Mutating an antibody against RraB

The target is RraB, a ribonuclease E inhibitor from Alteromonadaceae. Its site spans a helix, the loop that follows and neighbouring strands.

Target sequence, possibly a single domain: MVAAKLERIANSGIDISGAHEVEFEFLVNTQKLAKDLVRHFYHPDNSMRTAIKKNRSHSGYIVKLRIDSYLTIKAISENLVWLNKKAKSNFAELESWRVVLRT

Starting antibody Fv: VH: EVQLVESGGALVQPGRSLRLSCAASGFTFDKYEMHWVRQAPGKGLEWVSGIKYDGSDTGYADSVKGRFTISRDNAKNSLYLQVNSLRAEDTALYYCVKGGPYSDDDGIKRGLSPYWGQGTLVTVSS VL: DIVMTQFPLSLPVTPGEPASISCRSSQSVLHSNGFNLLDWYLQKPGQSPQLLIYLAEDRASGVPDRFSGSGSGTDFTLKISRVEAEDVGVYYCMQSLSWPTFGQGTRLEIK

Co-folded model of the target and the binder:
């Protein structure tokens, strides 16, 4: 799962050495819960990047969080464990993650 | 950690020009919006200009449009303000201010952060 | 431009008593994500501005709980439940739904 996804990223020709920006997505049922989850991560003096998007196909919300991480099985897996724990305690579901690619 | 150091402020005559600079360190400069905010002596805060993380968009207060130009050099972690056709009312302390991180359309936008420089003084006097 | 209007512009207060400052925007600063993009700053005499409140109601790090922000859309209020001598200075509201704009400032003074 993590290993297979990282292998696909490496095989796509992306240089996976060093730190990258990784985006995690959470499903949340209400705007209030989405805002509460964002307040858990967001602070004006930290560098964590958050977003809330209304899910137009469903009645819920998507919370996005970007973290700097190495693209290793260990680093990604540790983030997933930590974030999954935070999601459960905030009535959210950790849905997916991706590497953010920028020009 | 985060440091913003302004320079280039001076005493100048009306009609002259200056280039203000801000050297940034302690954060990934090319991920953040940057701003200039000024304060005339004894007066309130006035946002002057802002620039997106990649320089793709800029904004100006009506009081400075056409006279001031904001720019950035992400390779040098530097923010600039070219201030032309200076007037007495441009006399102020000019702050460099870190903005919020770049965001997608749905991102939480924050214009200014807690991180402000000490300011550089521009005095326009005949 | 979104115009920010503060009231009152001058606020003399007796220490220990409450204070209230109003801020009105010329258009709503409520983002589609459900947050009001409205900050409050305090500039103490001889100092750079410091952030007090962000997202209309959230206190910045180190800000005492006697400070609270409220409001939505176009009308916002900063309250100080019990004014202390160290609270003297000029208070600014600022919107960031677009390029930032500040209110005129409210000068809080000890009476």

H: and L: mark the antibody's heavy and light chains, each numbered sequentially; target residues have no prefix. The helix presents Lys35, Val38 and Arg39, the loop Tyr42 and Pro44, and the strands Arg49, Thr50 and Arg66. All structures and effects on binding come from a model's assessment of the interface, not from measurement. Each mutant is built on the running best and compared with it.

What happens with H:Gly107→Leu and L:Tyr54→Arg?

Prediction: The mutant ranks far lower. The glycine, in CDR-H3, grazes Thr50 and Ala51, while the framework tyrosine rests on Tyr42 and Pro44. Losing that ring may matter, but the model cannot place this mutant reliably, and neither mutation can be singled out.

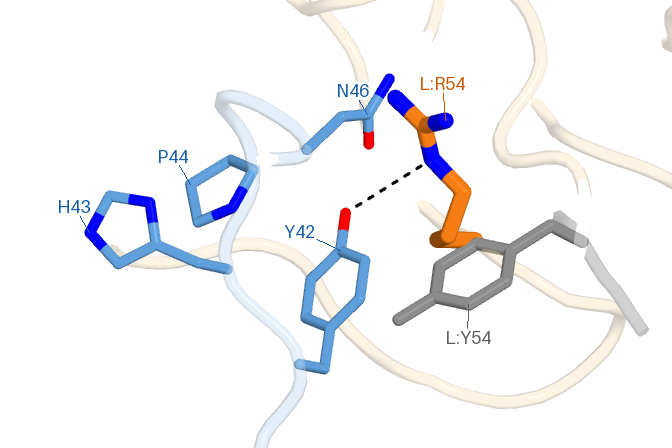
L:Tyr54→Arg near Tyr42 and Pro44, with the old side chain gray, the new one orange and target residues blue. These views use one predicted model apiece and draw its polar contacts as dashes; the text counts only contacts that most of the models share.

How about L:Tyr54→Glu with L:Asp58→Tyr?

Prediction: Computed binding drops sharply, and the binding mode is uncertain. The pair removes both the ring against Tyr42 and Pro44 and a CDR-L2 salt bridge to Arg39; either loss could be responsible.

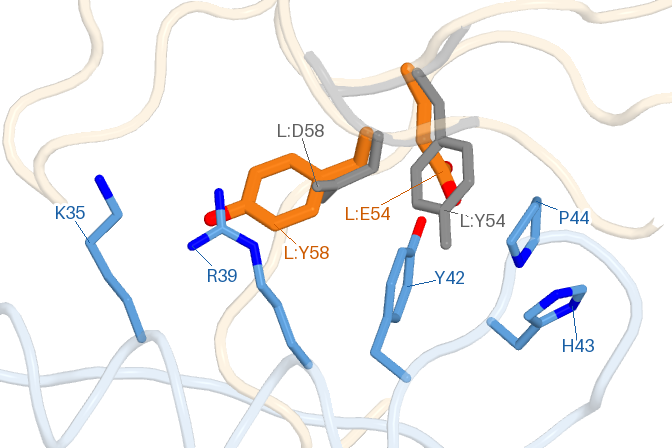
L:Tyr54→Glu and L:Asp58→Tyr, laid onto the earlier pose, near Arg39, Tyr42 and Pro44.

What do H:Tyr115→Phe and L:Gly34→Lys do?

Prediction: They send computed binding far down. The tyrosine lies against Asp45, and the CDR-L1 glycine makes a backbone hydrogen bond to Lys35. No dependable complex emerges, though a new lysine beside Lys35 might be repelled.

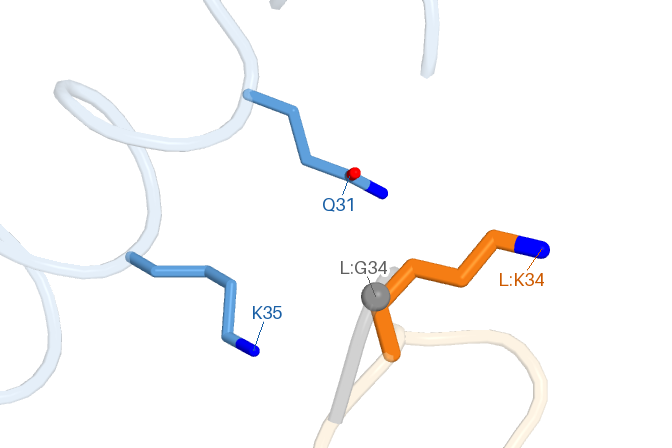
L:Gly34→Lys near Gln31 and Lys35.

And H:Tyr102→Ser with L:Leu55→Val?

Prediction: This pair ranks much lower, with no trustworthy pose. The tyrosine hydrogen-bonds to Glu21 and Arg66 and leans on Arg102; the leucine touches Tyr42. Both replacements are shorter and may fall out of reach.

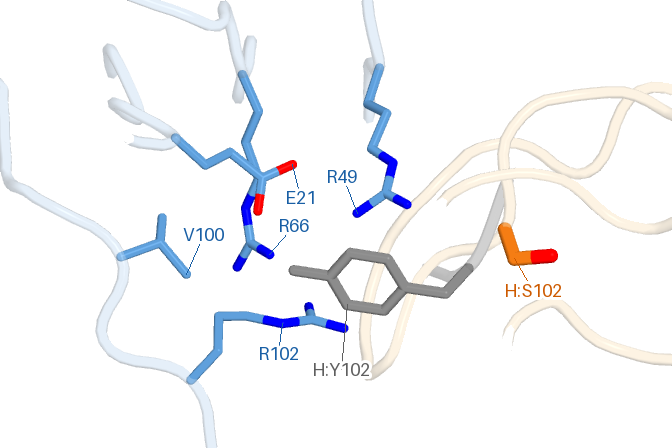
H:Tyr102→Ser near Glu21, Arg66 and Arg102.

What follows from L:Leu55→Met and L:Asp58→Gln?

Prediction: Computed binding falls steeply, and the placement is unresolved. Methionine keeps a hydrophobic side chain where leucine meets Tyr42, but neutral glutamine cannot replace the salt bridge to Arg39. The two effects cannot be separated.

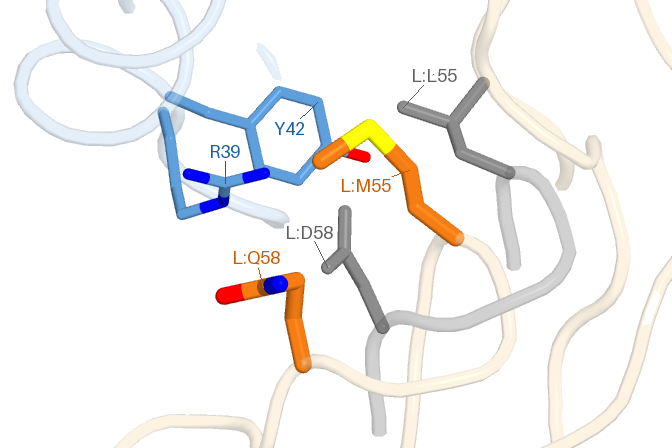
L:Leu55→Met and L:Asp58→Gln near Tyr42 and Arg39.

What about H:Tyr115→His alone?

Prediction: The rank is about unchanged. Tyrosine packs against Asp45, whereas histidine hydrogen-bonds to it, apparently an even trade. The running best keeps tyrosine.

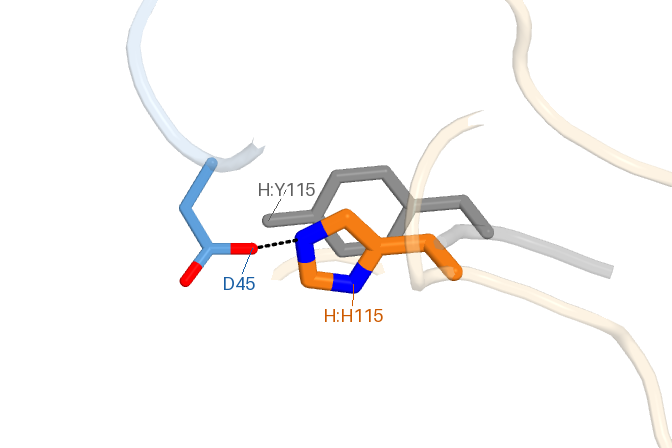
H:Tyr115→His beside Asp45.

How does H:Pro101→Met fare with L:Ser61→Gly?

Prediction: It ranks far lower and cannot be docked with confidence. The proline sits against Arg49, and the serine only brushes His43 and Asp45. Both mutations add backbone freedom, which might loosen their loops.

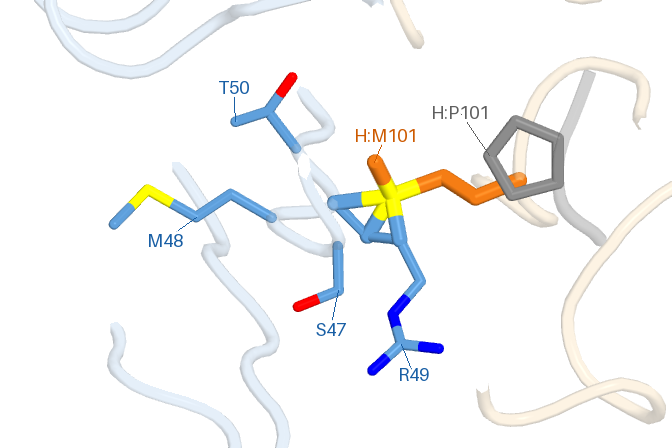
H:Pro101→Met near Ser47, Met48, Arg49 and Thr50.

What does L:Asp58→Glu do?

Prediction: Computed binding goes down a long way. Aspartate packs and pairs with Arg39; glutamate has the same charge and one more methylene, yet yields no reliable pose. Geometry may count alongside charge, though the contacts leave so large a drop unexplained.

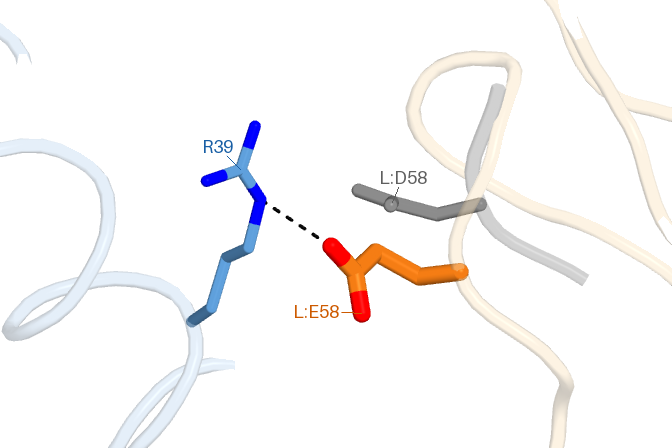
L:Asp58→Glu beside Arg39.

And H:Arg110→Trp?

Prediction: The mutant ranks lower, its pose in doubt. This CDR-H3 arginine lies along Tyr42 and Pro44, hydrogen-bonding to the former and to the backbone of the latter. A rigid indole probably cannot reproduce those bonds.

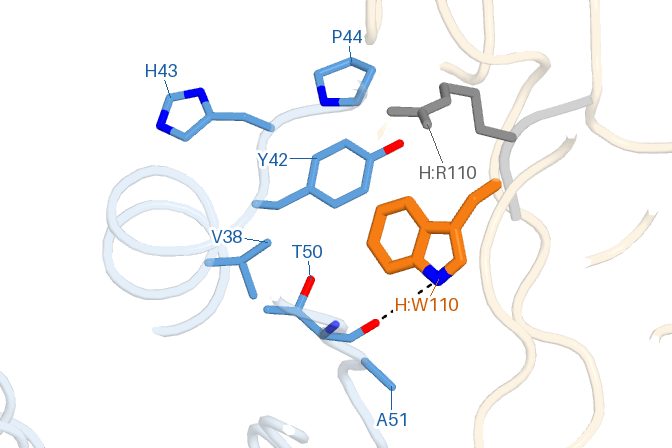
H:Arg110→Trp near Tyr42, His43 and Pro44.

What if H:Arg110→Trp comes with H:Tyr102→Asp?

Prediction: Computed binding stays roughly level with the running best. Tryptophan packs on Tyr42, His43 and Pro44 without arginine's hydrogen bonds. Aspartate exchanges tyrosine's contacts for a salt bridge and backbone hydrogen bond with Arg49, while H:Asp104 loses its bridge to Arg66. Since tryptophan alone ranks lower, aspartate seems to compensate. Neither is kept.

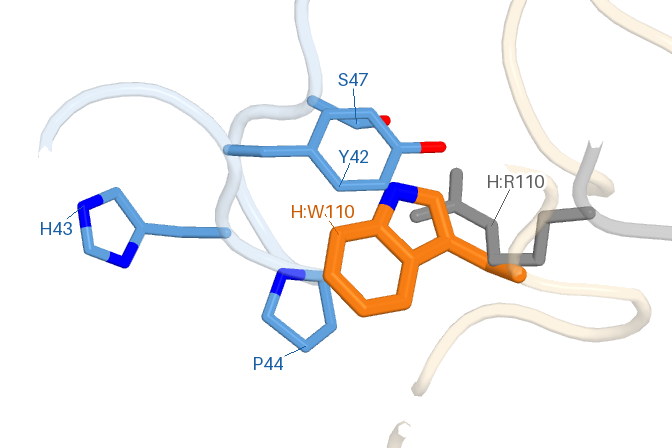
H:Arg110→Trp near Tyr42, His43, Pro44 and Ser47.

Where do H:Lys31→Ala and H:Ile108→Pro lead?

Prediction: To a lower rank. Alanine in CDR-H1 gives up a salt bridge to Asp68, while removing a like charge near Arg102. Isoleucine packs on Val38, Tyr42 and Thr50 and bonds backbone to backbone with Thr50; proline, lacking an amide hydrogen, keeps only Val38. New salt bridges, H:Asp30 to Arg102 and H:Asp105 to Lys53, apparently do not cover the losses.

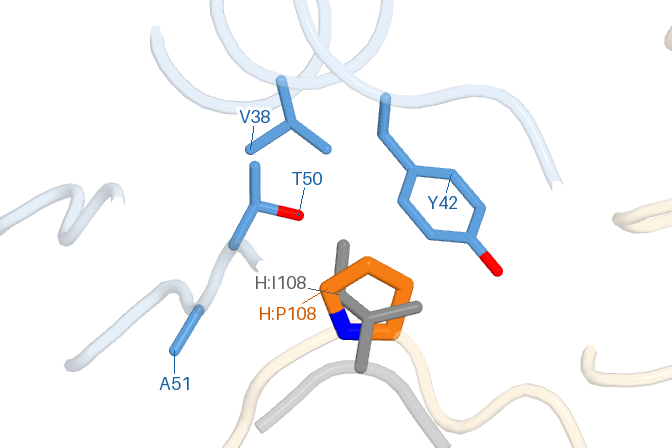
H:Ile108→Pro near Val38, Tyr42 and Thr50.

What comes of L:Tyr54→Trp?

Prediction: Computed binding is much reduced, and the model settles on no clear complex. Tyrosine fits against Tyr42 and Pro44, and tryptophan's failure to substitute suggests that being aromatic is not enough here.

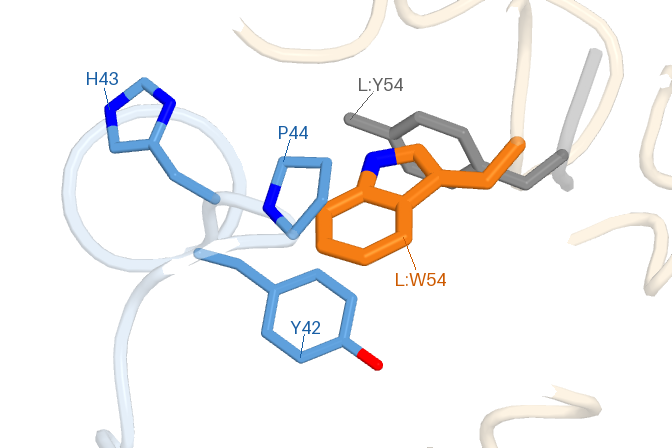
L:Tyr54→Trp near Tyr42, His43 and Pro44.

How about H:Ser113→Ile?

Prediction: It ranks far lower, without a credible pose. Serine scarcely reaches Pro44, so lost contacts explain little. A branched side chain might crowd the interface or reshape CDR-H3.

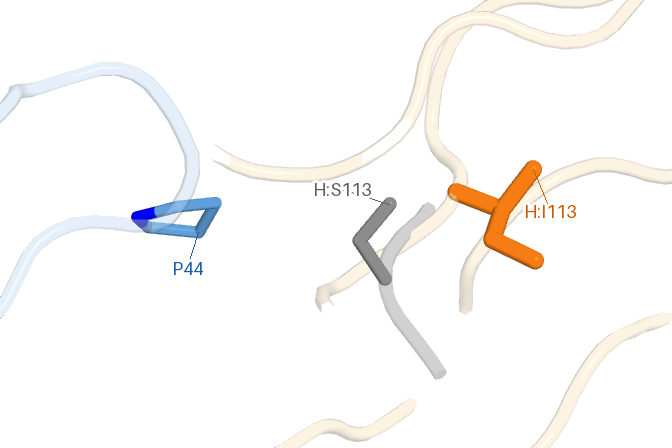
H:Ser113→Ile beside Pro44.

What happens with H:Gly107→Phe?

Prediction: Computed binding rises sharply, and this mutant becomes the running best. Where glycine only skims Thr50 and Ala51, the ring packs on both and on Arg49, Lys64 and Arg66. It seems to fill vacant space, with long basic side chains making good partners for an aromatic face. H:Arg110 also gains hydrogen bonds to Asn46 and the Met48 backbone, while L:Asn33 loses its bond to Gln31. Bulk alone at this position therefore seems an unlikely explanation for the earlier leucine mutant's fall.

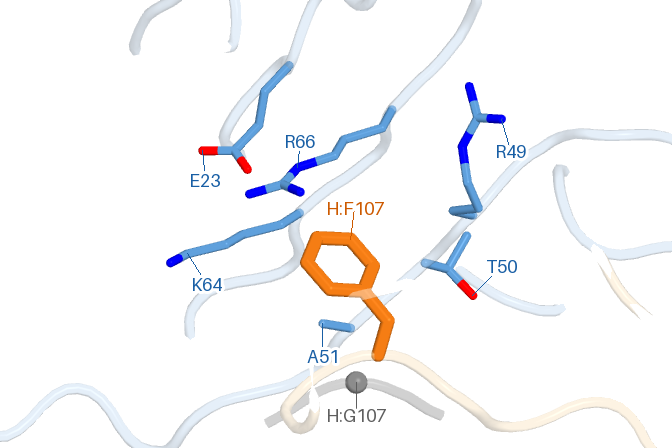
H:Gly107→Phe among Arg49, Thr50, Ala51, Lys64 and Arg66.

What does L:Asp58→Ala do on this background?

Prediction: Computed binding goes down. Alanine makes no lasting target contact, so the Arg39 salt bridge disappears, and H:Ile108 stops packing on Thr50. Together with the glutamate result, this suggests a preference for aspartate itself, which stays.

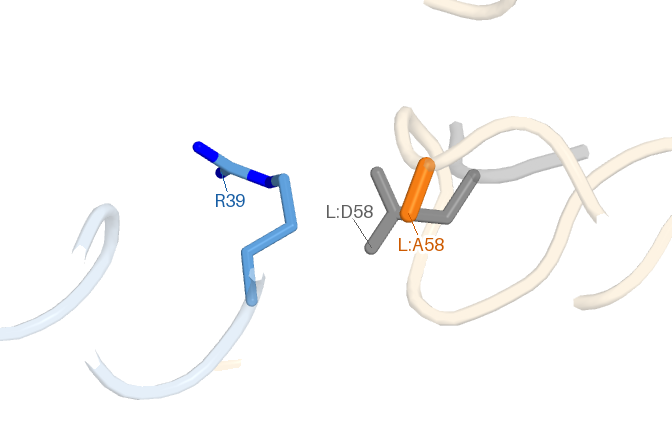
L:Asp58→Ala beside Arg39.

And H:Tyr102→Arg with L:Ala60→Phe?

Prediction: The pair ranks higher, and both are carried forward. Arginine trades tyrosine's contacts with Glu21 and Arg102 for a salt bridge to Asp68, but brings positive charge near Arg49 and Arg102. In CDR-L2, phenylalanine reaches Pro44 and Asp45, where alanine has no steady contact. The added packing may help, though neither mutation is tested alone.

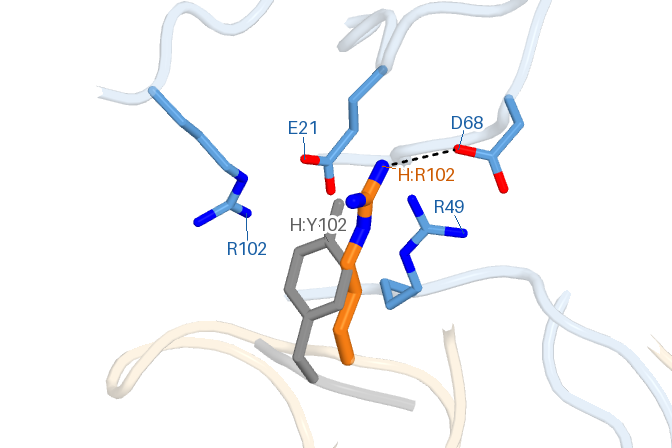
H:Tyr102→Arg near Glu21, Arg49, Asp68 and Arg102.

What about H:Arg110→Lys with L:Asn33→Ser?

Prediction: Computed binding goes up, and both join the running best. Lysine preserves arginine's packing on Tyr42 and its hydrogen bonds to Asn46 and the backbones of His43, Asn46 and Met48. Asparagine is only marginally in touch with Gln31 and Ile52; serine makes a backbone hydrogen bond to the first and packs on the second. H:Lys109 adds a backbone bond to Tyr42. The fit looks closer, but the credit is shared.

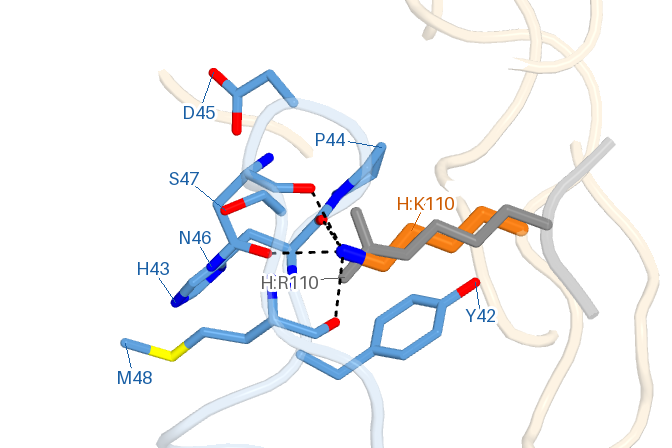
H:Arg110→Lys along the loop from Tyr42 to Met48.

How do H:Asp106→Leu and H:Phe107→Tyr fare?

Prediction: The rank hardly moves, and neither is adopted. Leucine packs on Ala51, Lys53 and Lys64, where aspartate makes only glancing contact. Tyrosine retains phenylalanine's packing and adds hydrogen bonds to Glu23 and Arg66. These extra contacts bring no evident gain, perhaps because burying polar groups costs what they return.

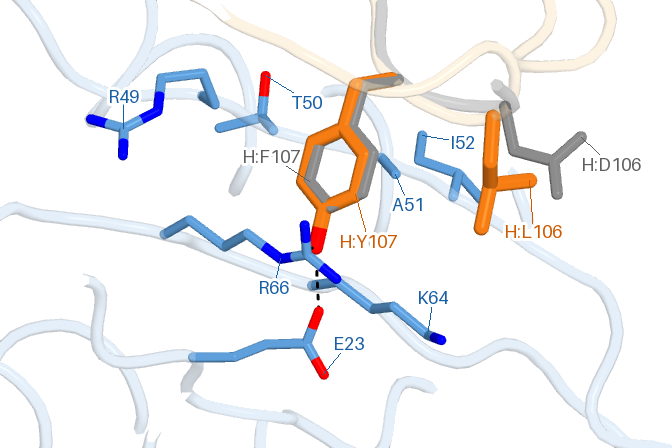
H:Asp106→Leu and H:Phe107→Tyr near Glu23, Ala51, Lys64 and Arg66.

The overall best carries H:Gly107→Phe, H:Tyr102→Arg, H:Arg110→Lys, L:Asn33→Ser and L:Ala60→Phe. It ranks far higher than the start, with a confidently modelled interface.

Final sequence: VH: EVQLVESGGALVQPGRSLRLSCAASGFTFDKYEMHWVRQAPGKGLEWVSGIKYDGSDTGYADSVKGRFTISRDNAKNSLYLQVNSLRAEDTALYYCVKGGPRSDDDFIKKGLSPYWGQGTLVTVSS VL: DIVMTQFPLSLPVTPGEPASISCRSSQSVLHSSGFNLLDWYLQKPGQSPQLLIYLAEDRFSGVPDRFSGSGSGTDFTLKISRVEAEDVGVYYCMQSLSWPTFGQGTRLEIK

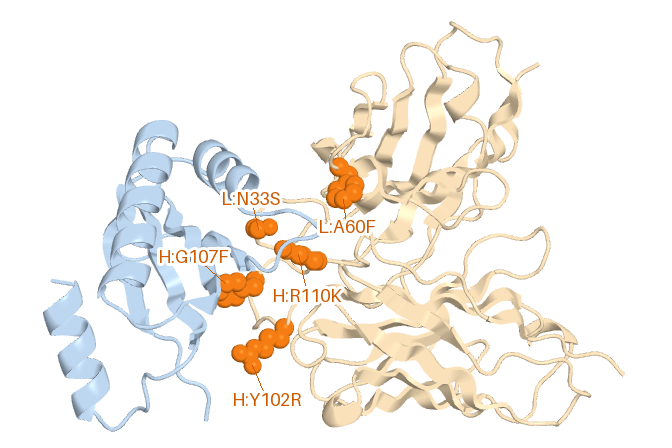
The final complex, with the target pale blue, the antibody pale orange and mutated side chains as orange spheres.

So what does RraB want? Most clearly, the predictions favor an aromatic ring at H:107, against Arg49, Thr50, Ala51, Lys64 and Arg66. They favor aspartate at L:58 facing Arg39, tyrosine at L:54 on Tyr42 and Pro44, and a long, flexible hydrogen-bond donor, lysine or arginine, at H:110 along the target loop. H:Ile108 supplies packing and a backbone bond to Thr50, while H:115 accepts tyrosine or histidine beside Asp45.

L:Phe60, L:Ser33 and H:Arg102 are supported only as members of pairs, and the H:Arg102 bridge to Asp68 is absent from the final model. The predictions argue against lengthening or neutralizing L:Asp58, enlarging L:Tyr54 or H:Ser113, and placing tryptophan alone at H:110.